Reading nanobody mutations at a thioredoxin interface

The starting design is a 124-residue nanobody modelled against the strands and neighbouring helices of its target, the thiol reductase thioredoxin from Corynebacterium. All structures and outcomes here are computed, and none was measured experimentally.

Target sequence: MSTIDVTKENFDELIQKDGIVFVDAWAEWCGPCKAFAPTFAKASEEHPDVTFAKLDTEAEEELAGKLGVTGIPNIIVFRDGIPLYQQAGNMPPADFESLIGQVKALDMEEVRKQYEKMLAEQGKQGE

Starting binder sequence: QVQLQESGGGLVQAGGSLRLSCTTSGRIFLLISMSWFRQAPGEEREFVGAIRWFLGRTNYADSVKGRFTISRDNAKNTFYLQMNSLKTEDTAVYYCAAANIPGSVRDPDLYDYWGQGTQVTVSS

Here is the predicted structure of the unmutated complex.
Amino acid sequence: MSTIDVTKENFDELIQKDGIVFVDAWAEWCGPCKAFAPTFAKASEEHPDVTFAKLDTEAEEELAGKLGVTGIPNIIVFRDGIPLYQQAGNMPPADFESLIGQVKALDMEEVRKQYEKMLAEQGKQGE
Amino acid sequence: QVQLQESGGGLVQAGGSLRLSCTTSGRIFLLISMSWFRQAPGEEREFVGAIRWFLGRTNYADSVKGRFTISRDNAKNTFYLQMNSLKTEDTAVYYCAAANIPGSVRDPDLYDYWGQGTQVTVSS
């Protein structure tokens, strides 16, 4: 198991580095979170090039709120500091592997170009 | 490959309401932005509103703000356009669109996936 814990202290460092970061937002009382945990842990061993991080929503209530976690388990994905995906609910292992593959397959030159265009337009147009 | 299918269009009197649905199919889970556009005959396609999957932030055209609401049901791979207080100028074909990268949600060139459209007709 190669997962790491997310806190408000290390979150910015984790997502700013080059690479892919998956976050599993969970809580001890959450049965579906416990059901998903083995899938997440297995992926962390099979994809050593990807960062898999666990966010304990009870220990990190403020960070979970900032990330818009409204249901758990909550899967959040960043690549090269760019937020790509967020969805509540369990995910079958085959679907989770498909998601990982799709994030790896992104043309990051195009993604960065479009993201920078979006940010520049927000500064000028209020979007 | 993602396929999008709109439903819920039809004929409604001014002041009435409709809810459009857009259901995604296929095996893609990486949907970043979803939007509604509309096109009246002889007009260019017009942005109506969008939702970003990250944080669930919405954005609306001024002409529909306060009357239309976008929401999503992640478990059903469906997003919705609730249209209230409909006006005759809302008459158009409504299209849902999706992008798997971030970008300017109002720009139709962001979206690689489009539905076939559903007709909404608002009578006076």

Numbering runs sequentially along each chain and follows no antibody scheme. Of the binder's three binding loops, CDR1 sets Leu30 among target Tyr85, Leu99, Gln102, Val103 and Leu106. CDR2 rests Phe54 on target Ile76, Phe78, Pro83 and Gln86, while CDR3 lies along the target helix from Val111 to Glu121. Each binder mutant is ranked against the baseline, the best design so far.

Is phenylalanine 29 to valine expected to enhance or reduce affinity? It is expected to do neither, so the baseline stays. In CDR1, Phe29 only grazes target Gln102, and valine grazes Tyr85 and Gln102. Binder Trp53 gains packing and a hydrogen bond with target Gln86, but to no net benefit.

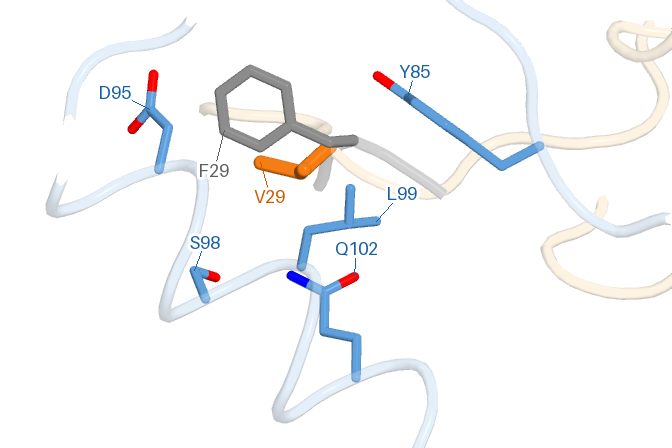
Phenylalanine 29 to valine, with the old side chain gray, the new one orange, and target Tyr85, Asp95, Ser98, Leu99 and Gln102 blue. Throughout, dashed lines are the polar contacts of just the one model drawn; the discussion ignores those that don't recur across predictions.

In which direction does isoleucine 28 to valine shift predicted affinity? In neither, and isoleucine stays. This CDR1 residue goes from brushing target Gln102 to making a backbone hydrogen bond with it and resting on Asp95. Binder Arg72 also gains a hydrogen bond to the backbone of target Gln86. Extra contacts in a model need not add up to a better design.

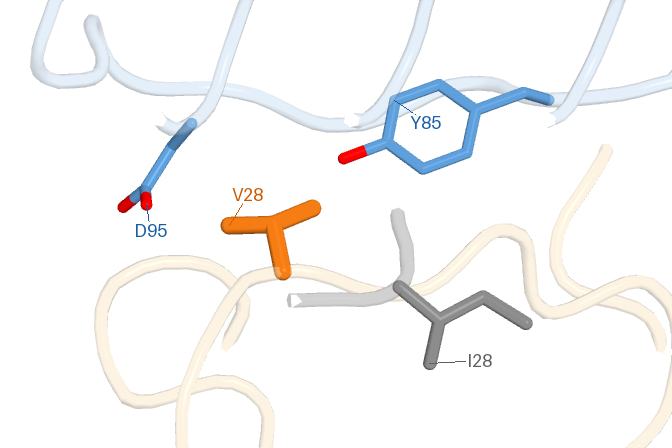
Isoleucine 28 to valine near target Tyr85 and Asp95, with the old binder superimposed on the new pose.

How would you categorise glycine 103 to leucine: affinity-enhancing, reducing or neutral? It is predicted to be reducing and is dropped. Gly103 in CDR3 lightly touches target Gln114 and Met118, whereas the mutant cannot be placed reliably on the target. The loop may need glycine's flexibility or small size here.

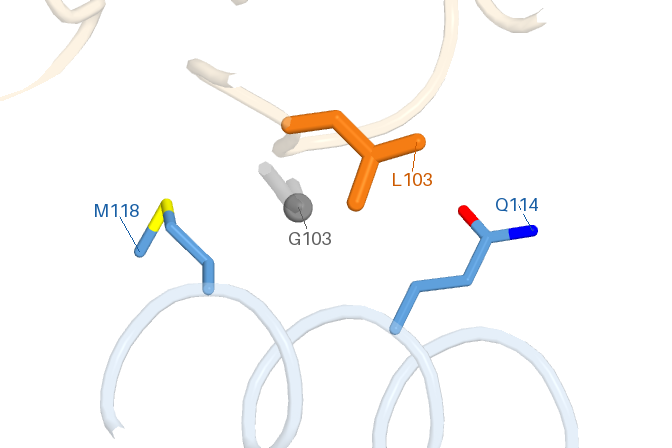
Glycine 103 to leucine beside target Gln114 and Met118.

Should proline 102 to glutamine strengthen or weaken binding? It is expected to weaken it, so proline stays. Pro102 in CDR3 sits against target Val111 and Tyr115, and with glutamine no dependable binding arrangement emerges. A flexible polar side chain is probably a poor substitute for a ring that both stiffens the loop and covers nonpolar surface.

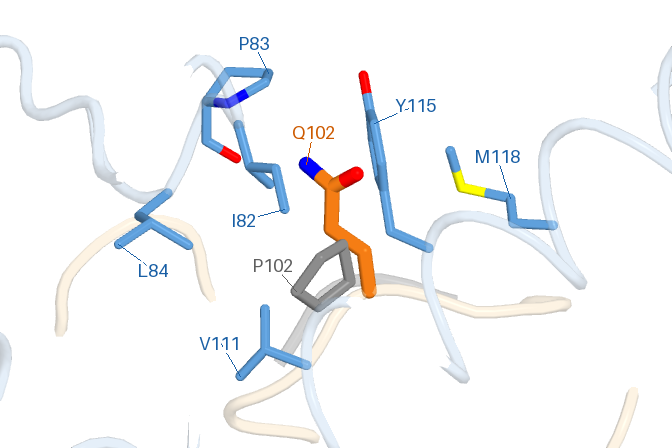
Proline 102 to glutamine, overlaid on the earlier pose near target Leu84, Val111, Tyr115 and Met118.

Which way does leucine 55 to histidine move affinity? Neither way; affinity is likely unchanged, and the baseline holds. Leu55 in CDR2 leans on target Leu67 and makes a backbone hydrogen bond to Gln86, while histidine merely skims Leu67 and Gly68. Binder Phe54 loses its packing against target Ile76 and Phe78, but binder Pro102 picks up target Met118, which may compensate.

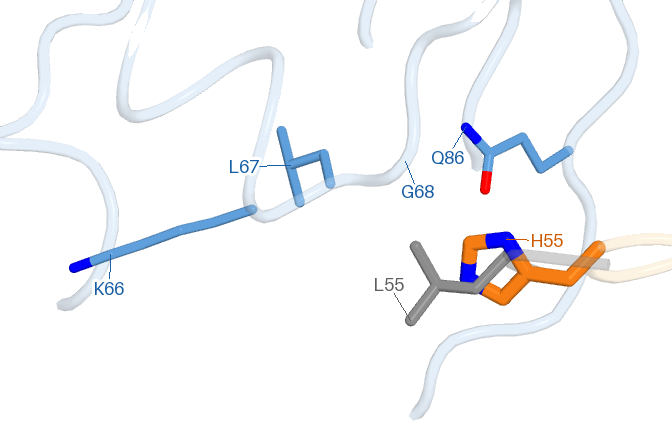
Leucine 55 to histidine with target Lys66, Leu67, Gly68 and Gln86.

Do asparagine 59 to tyrosine and serine 104 to phenylalanine together count as enhancing, reducing or neutral? The pair reduces predicted affinity, and neither mutation is kept. Asn59 in CDR2 has no consistent target contact, while Ser104 in CDR3 hydrogen-bonds to target Glu121. Phenylalanine lacks the hydroxyl for such a bond, but the mutant's placement is uncertain and the loss cannot be assigned to either mutation alone.

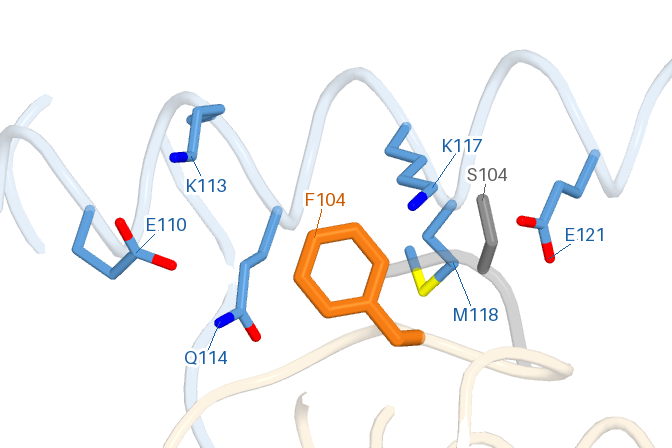
Serine 104 to phenylalanine near target Gln114, Lys117, Met118 and Glu121.

Is arginine 52 to isoleucine, together with tryptophan 53 to methionine, expected to enhance or reduce affinity? It is expected to enhance it, and this CDR2 double mutant becomes the baseline. Arg52 lies against target Met118, whereas Ile52 has no lasting contact. Trp53 brushes target Gln86 and Gln87, and Met53 only Gln86. These contacts do not explain the gain, and the credit belongs to the pair.

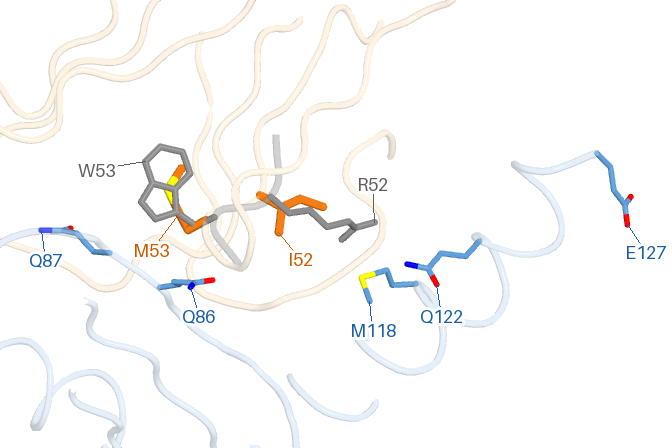
Arginine 52 to isoleucine and tryptophan 53 to methionine, with target Gln86, Gln87, Met118 and Gln122.

Where does proline 102 to tryptophan send predicted affinity? Sharply downward, and the mutant is set aside. In this baseline, Pro102 nestles among target Leu84, Val111 and Tyr115. With tryptophan the model finds no trustworthy fit. Hydrophobic character alone seems insufficient, perhaps because the site calls for proline's compact shape and constrained backbone.

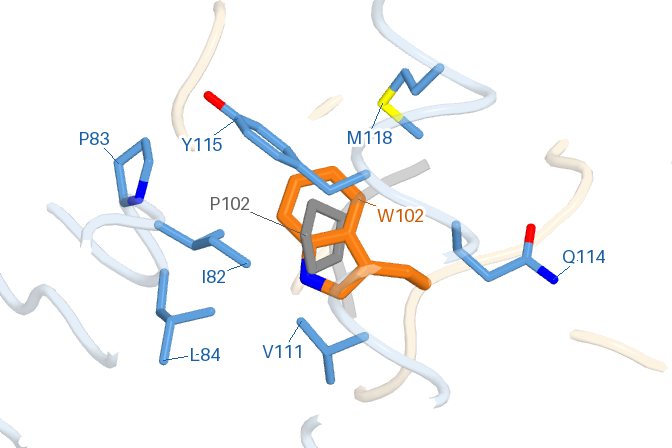
Proline 102 to tryptophan among target Ile82, Pro83, Leu84, Val111 and Tyr115.

Which category fits proline 102 to asparagine: enhancing, reducing or neutral? It is predicted to be strongly affinity-reducing, so proline again stays. The fit against target Leu84, Val111 and Tyr115 gives way to an uncertain placement. Asparagine is small, so bulk cannot be the whole story. All three replacements remove the proline ring, which is the likeliest common cause.

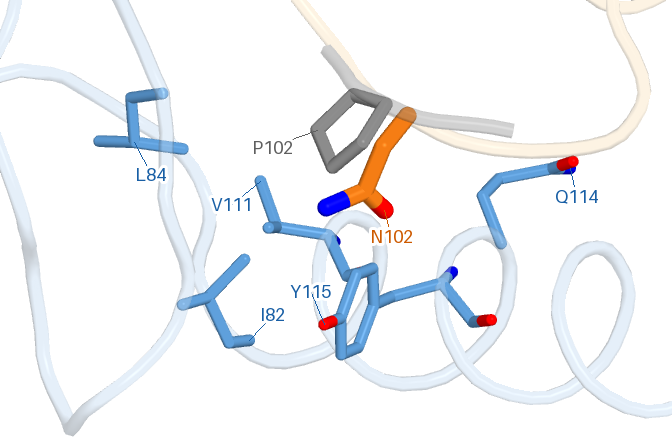
Proline 102 to asparagine, overlaid on the earlier pose near target Leu84, Val111 and Tyr115.

Would you expect isoleucine 28 to lysine to raise or lower affinity? It is expected to lower it and is not kept. Ile28 now packs against target Met91 and Asp95, with a backbone hydrogen bond to Gln102. Lysine makes only glancing contact with target Asp95, Ser98 and Gln102, forming no salt bridge despite the nearby acid. Since valine is tolerated in the starting design, a branched nonpolar side chain seems more suitable.

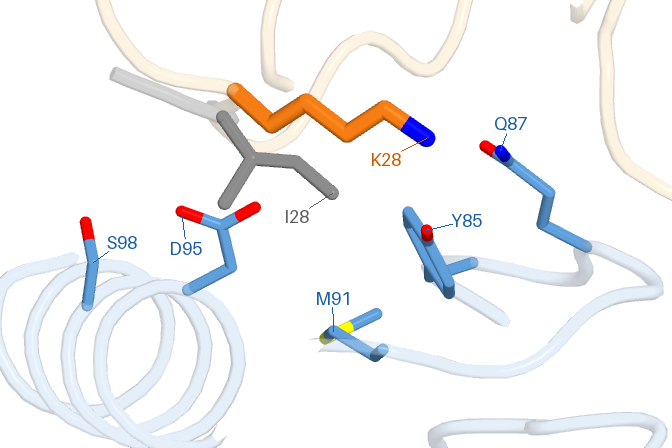
Isoleucine 28 to lysine near target Tyr85, Gln87, Met91, Asp95 and Ser98.

In which direction does serine 104 to tyrosine shift affinity? Downward; affinity likely drops, and serine stays. Tyrosine trades the hydrogen bond to target Glu121 for packing along Lys117, Met118 and Glu121 and a backbone hydrogen bond to Gln114. Binder Ile101 also reaches target Glu110. However, binder Ile28 loses its packing with target Met91, as does binder Phe54 with target Ile76 and Gln86. Accommodating an aromatic ring here may unsettle the other loops.

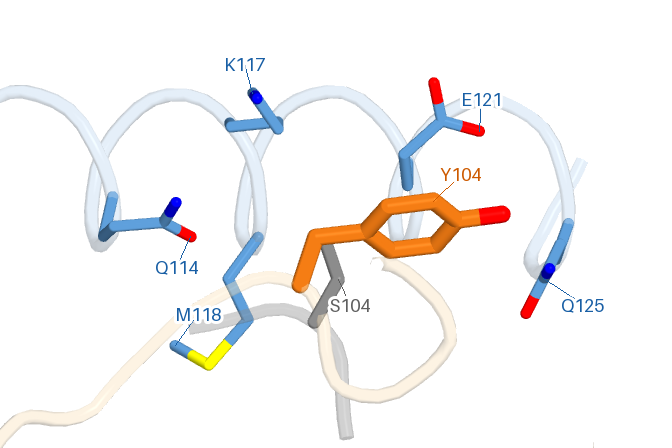
Serine 104 to tyrosine alongside target Gln114, Lys117, Met118, Glu121 and Gln125.

Is isoleucine 32 to alanine best classed as enhancing, reducing or neutral? It is computed to be affinity-enhancing and joins the baseline. Ile32 in CDR1 presses on target Leu84, which alanine hardly reaches. Meanwhile binder Phe29 settles onto target Asp95, Ser98 and Leu99, and binder Ile28 gives up its packing with target Met91 and Asp95 and its hydrogen bond to Gln102. The smaller side chain may let the loop seat itself more favourably.

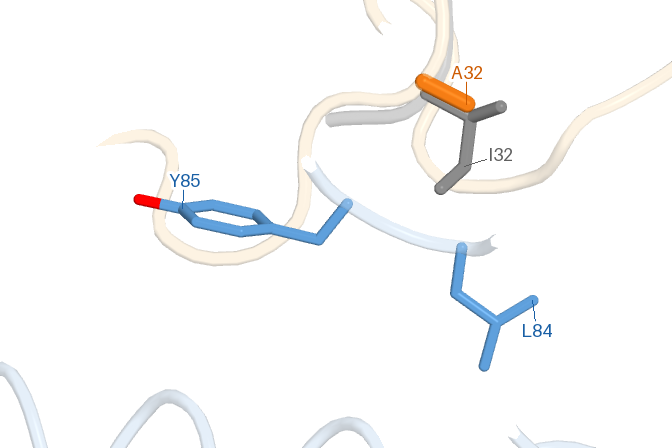
Isoleucine 32 to alanine beside target Leu84 and Tyr85.

Is leucine 31 to isoleucine likely to strengthen or weaken binding? It is predicted to strengthen it and is carried forward. Both versions of this CDR1 residue only skim target Leu84 and Tyr85, and binder Arg27 loses a salt bridge with target Asp95. Branching nearer the backbone could influence the loop's shape, but the contacts leave the improvement unexplained.

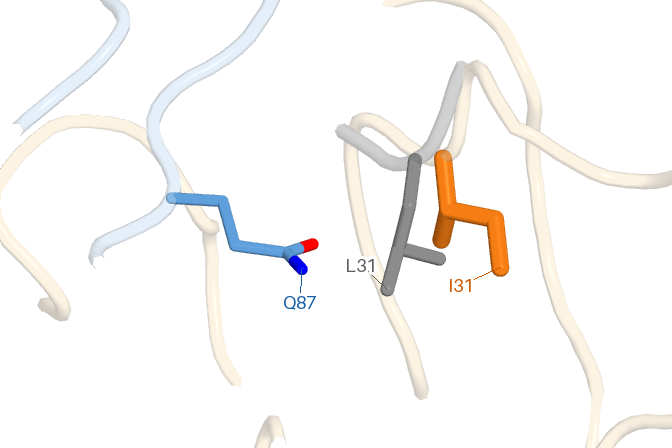
Leucine 31 to isoleucine with target Gln87.

Which way does leucine 55 to tryptophan move predicted affinity? Far downward, so leucine remains. The packing against target Leu67 and backbone hydrogen bond to Gln86 disappear, and tryptophan lies instead on target Pro83, Tyr115 and Met118. Neighbouring binder Phe54 gains target Tyr85 but loses Leu67. Histidine gives up much the same leucine contacts without penalty in an earlier baseline, so tryptophan's bulk and relocation are the more plausible problem.

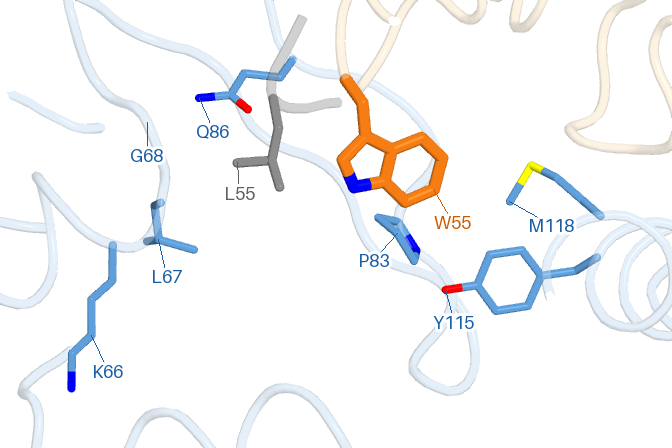
Leucine 55 to tryptophan with target Leu67, Pro83, Gln86, Tyr115 and Met118.

How would you class leucine 30 to valine: enhancing, reducing or neutral? It is modelled as affinity-reducing and is discarded. Leu30 in CDR1 fills a largely hydrophobic patch formed by target Leu84, Tyr85, Leu99, Gln102, Val103 and Leu106. Valine keeps the backbone hydrogen bond to target Gln102 but packs only against Gln102 and Val103. One carbon smaller, it appears too short to span the patch.

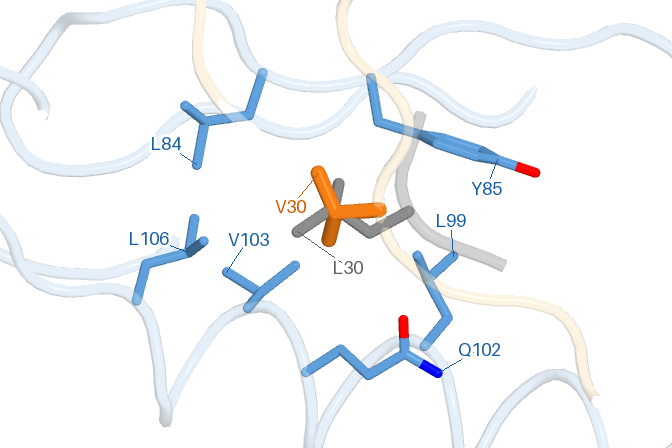
Leucine 30 to valine among target Leu84, Tyr85, Leu99, Gln102, Val103 and Leu106.

Is isoleucine 52 to leucine expected to enhance or reduce affinity? It is expected to do neither, and isoleucine stays. Ile52 in CDR2 now grazes target Met118 and Gln122, while leucine sits more fully against Met118. Binder Ser104 gains a backbone hydrogen bond to target Gln114, but binder Phe29, Asn74 and Pro102 lose packing with target Gln102, Gln87 and Val111, respectively. The gains and losses may cancel.

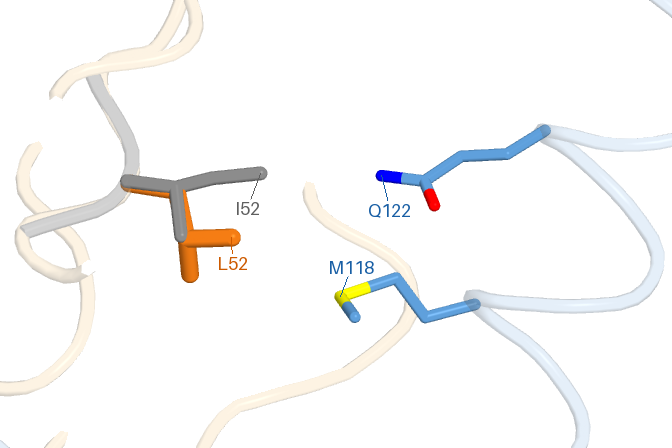
Isoleucine 52 to leucine beside target Met118 and Gln122.

The best design of the series carries leucine 31 to isoleucine, isoleucine 32 to alanine, arginine 52 to isoleucine and tryptophan 53 to methionine. It ranks far above the start, and its interface is predicted with confidence.

Final binder sequence: QVQLQESGGGLVQAGGSLRLSCTTSGRIFLIASMSWFRQAPGEEREFVGAIIMFLGRTNYADSVKGRFTISRDNAKNTFYLQMNSLKTEDTAVYYCAAANIPGSVRDPDLYDYWGQGTQVTVSS

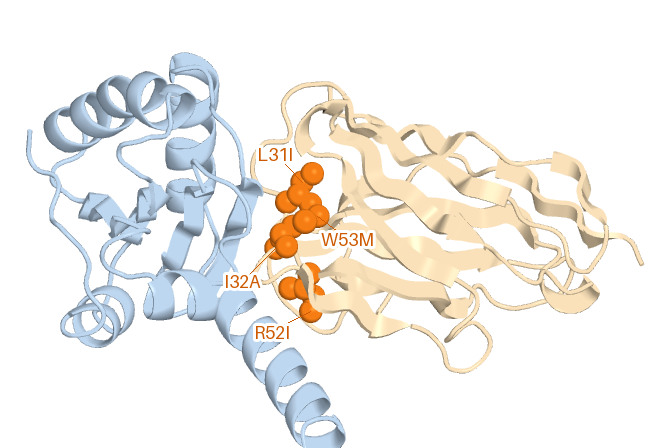
The whole final complex, with the target pale blue, the binder pale orange and the side chains that differ from the start as orange spheres.

Against this target, the predictions favour well-fitted nonpolar side chains on all three loops. In CDR1, Leu30 spans the patch around target Tyr85, Leu99 and Val103, with Phe29 alongside and backbone hydrogen bonds to target Gln102. In CDR2, Phe54 covers target Leu67, Ile76, Phe78 and Pro83, supported by Leu55. In CDR3, Pro102 fits against target Leu84, Val111 and Tyr115. Polar contacts complete the interface, with binder Ser104 hydrogen-bonding to target Glu121 and binder Asp107 pairing with target Lys117. The roles of Phe54 and Asp107 rest on modelled contacts alone, since neither is mutated.

Around these binder anchors, the predictions favour isoleucine at 31, alanine at 32, and isoleucine or leucine at 52 together with methionine at 53. They argue against shortening Leu30, replacing Pro102, or introducing lysine at 28, tryptophan at 55, leucine at 103 or an aromatic ring at 104.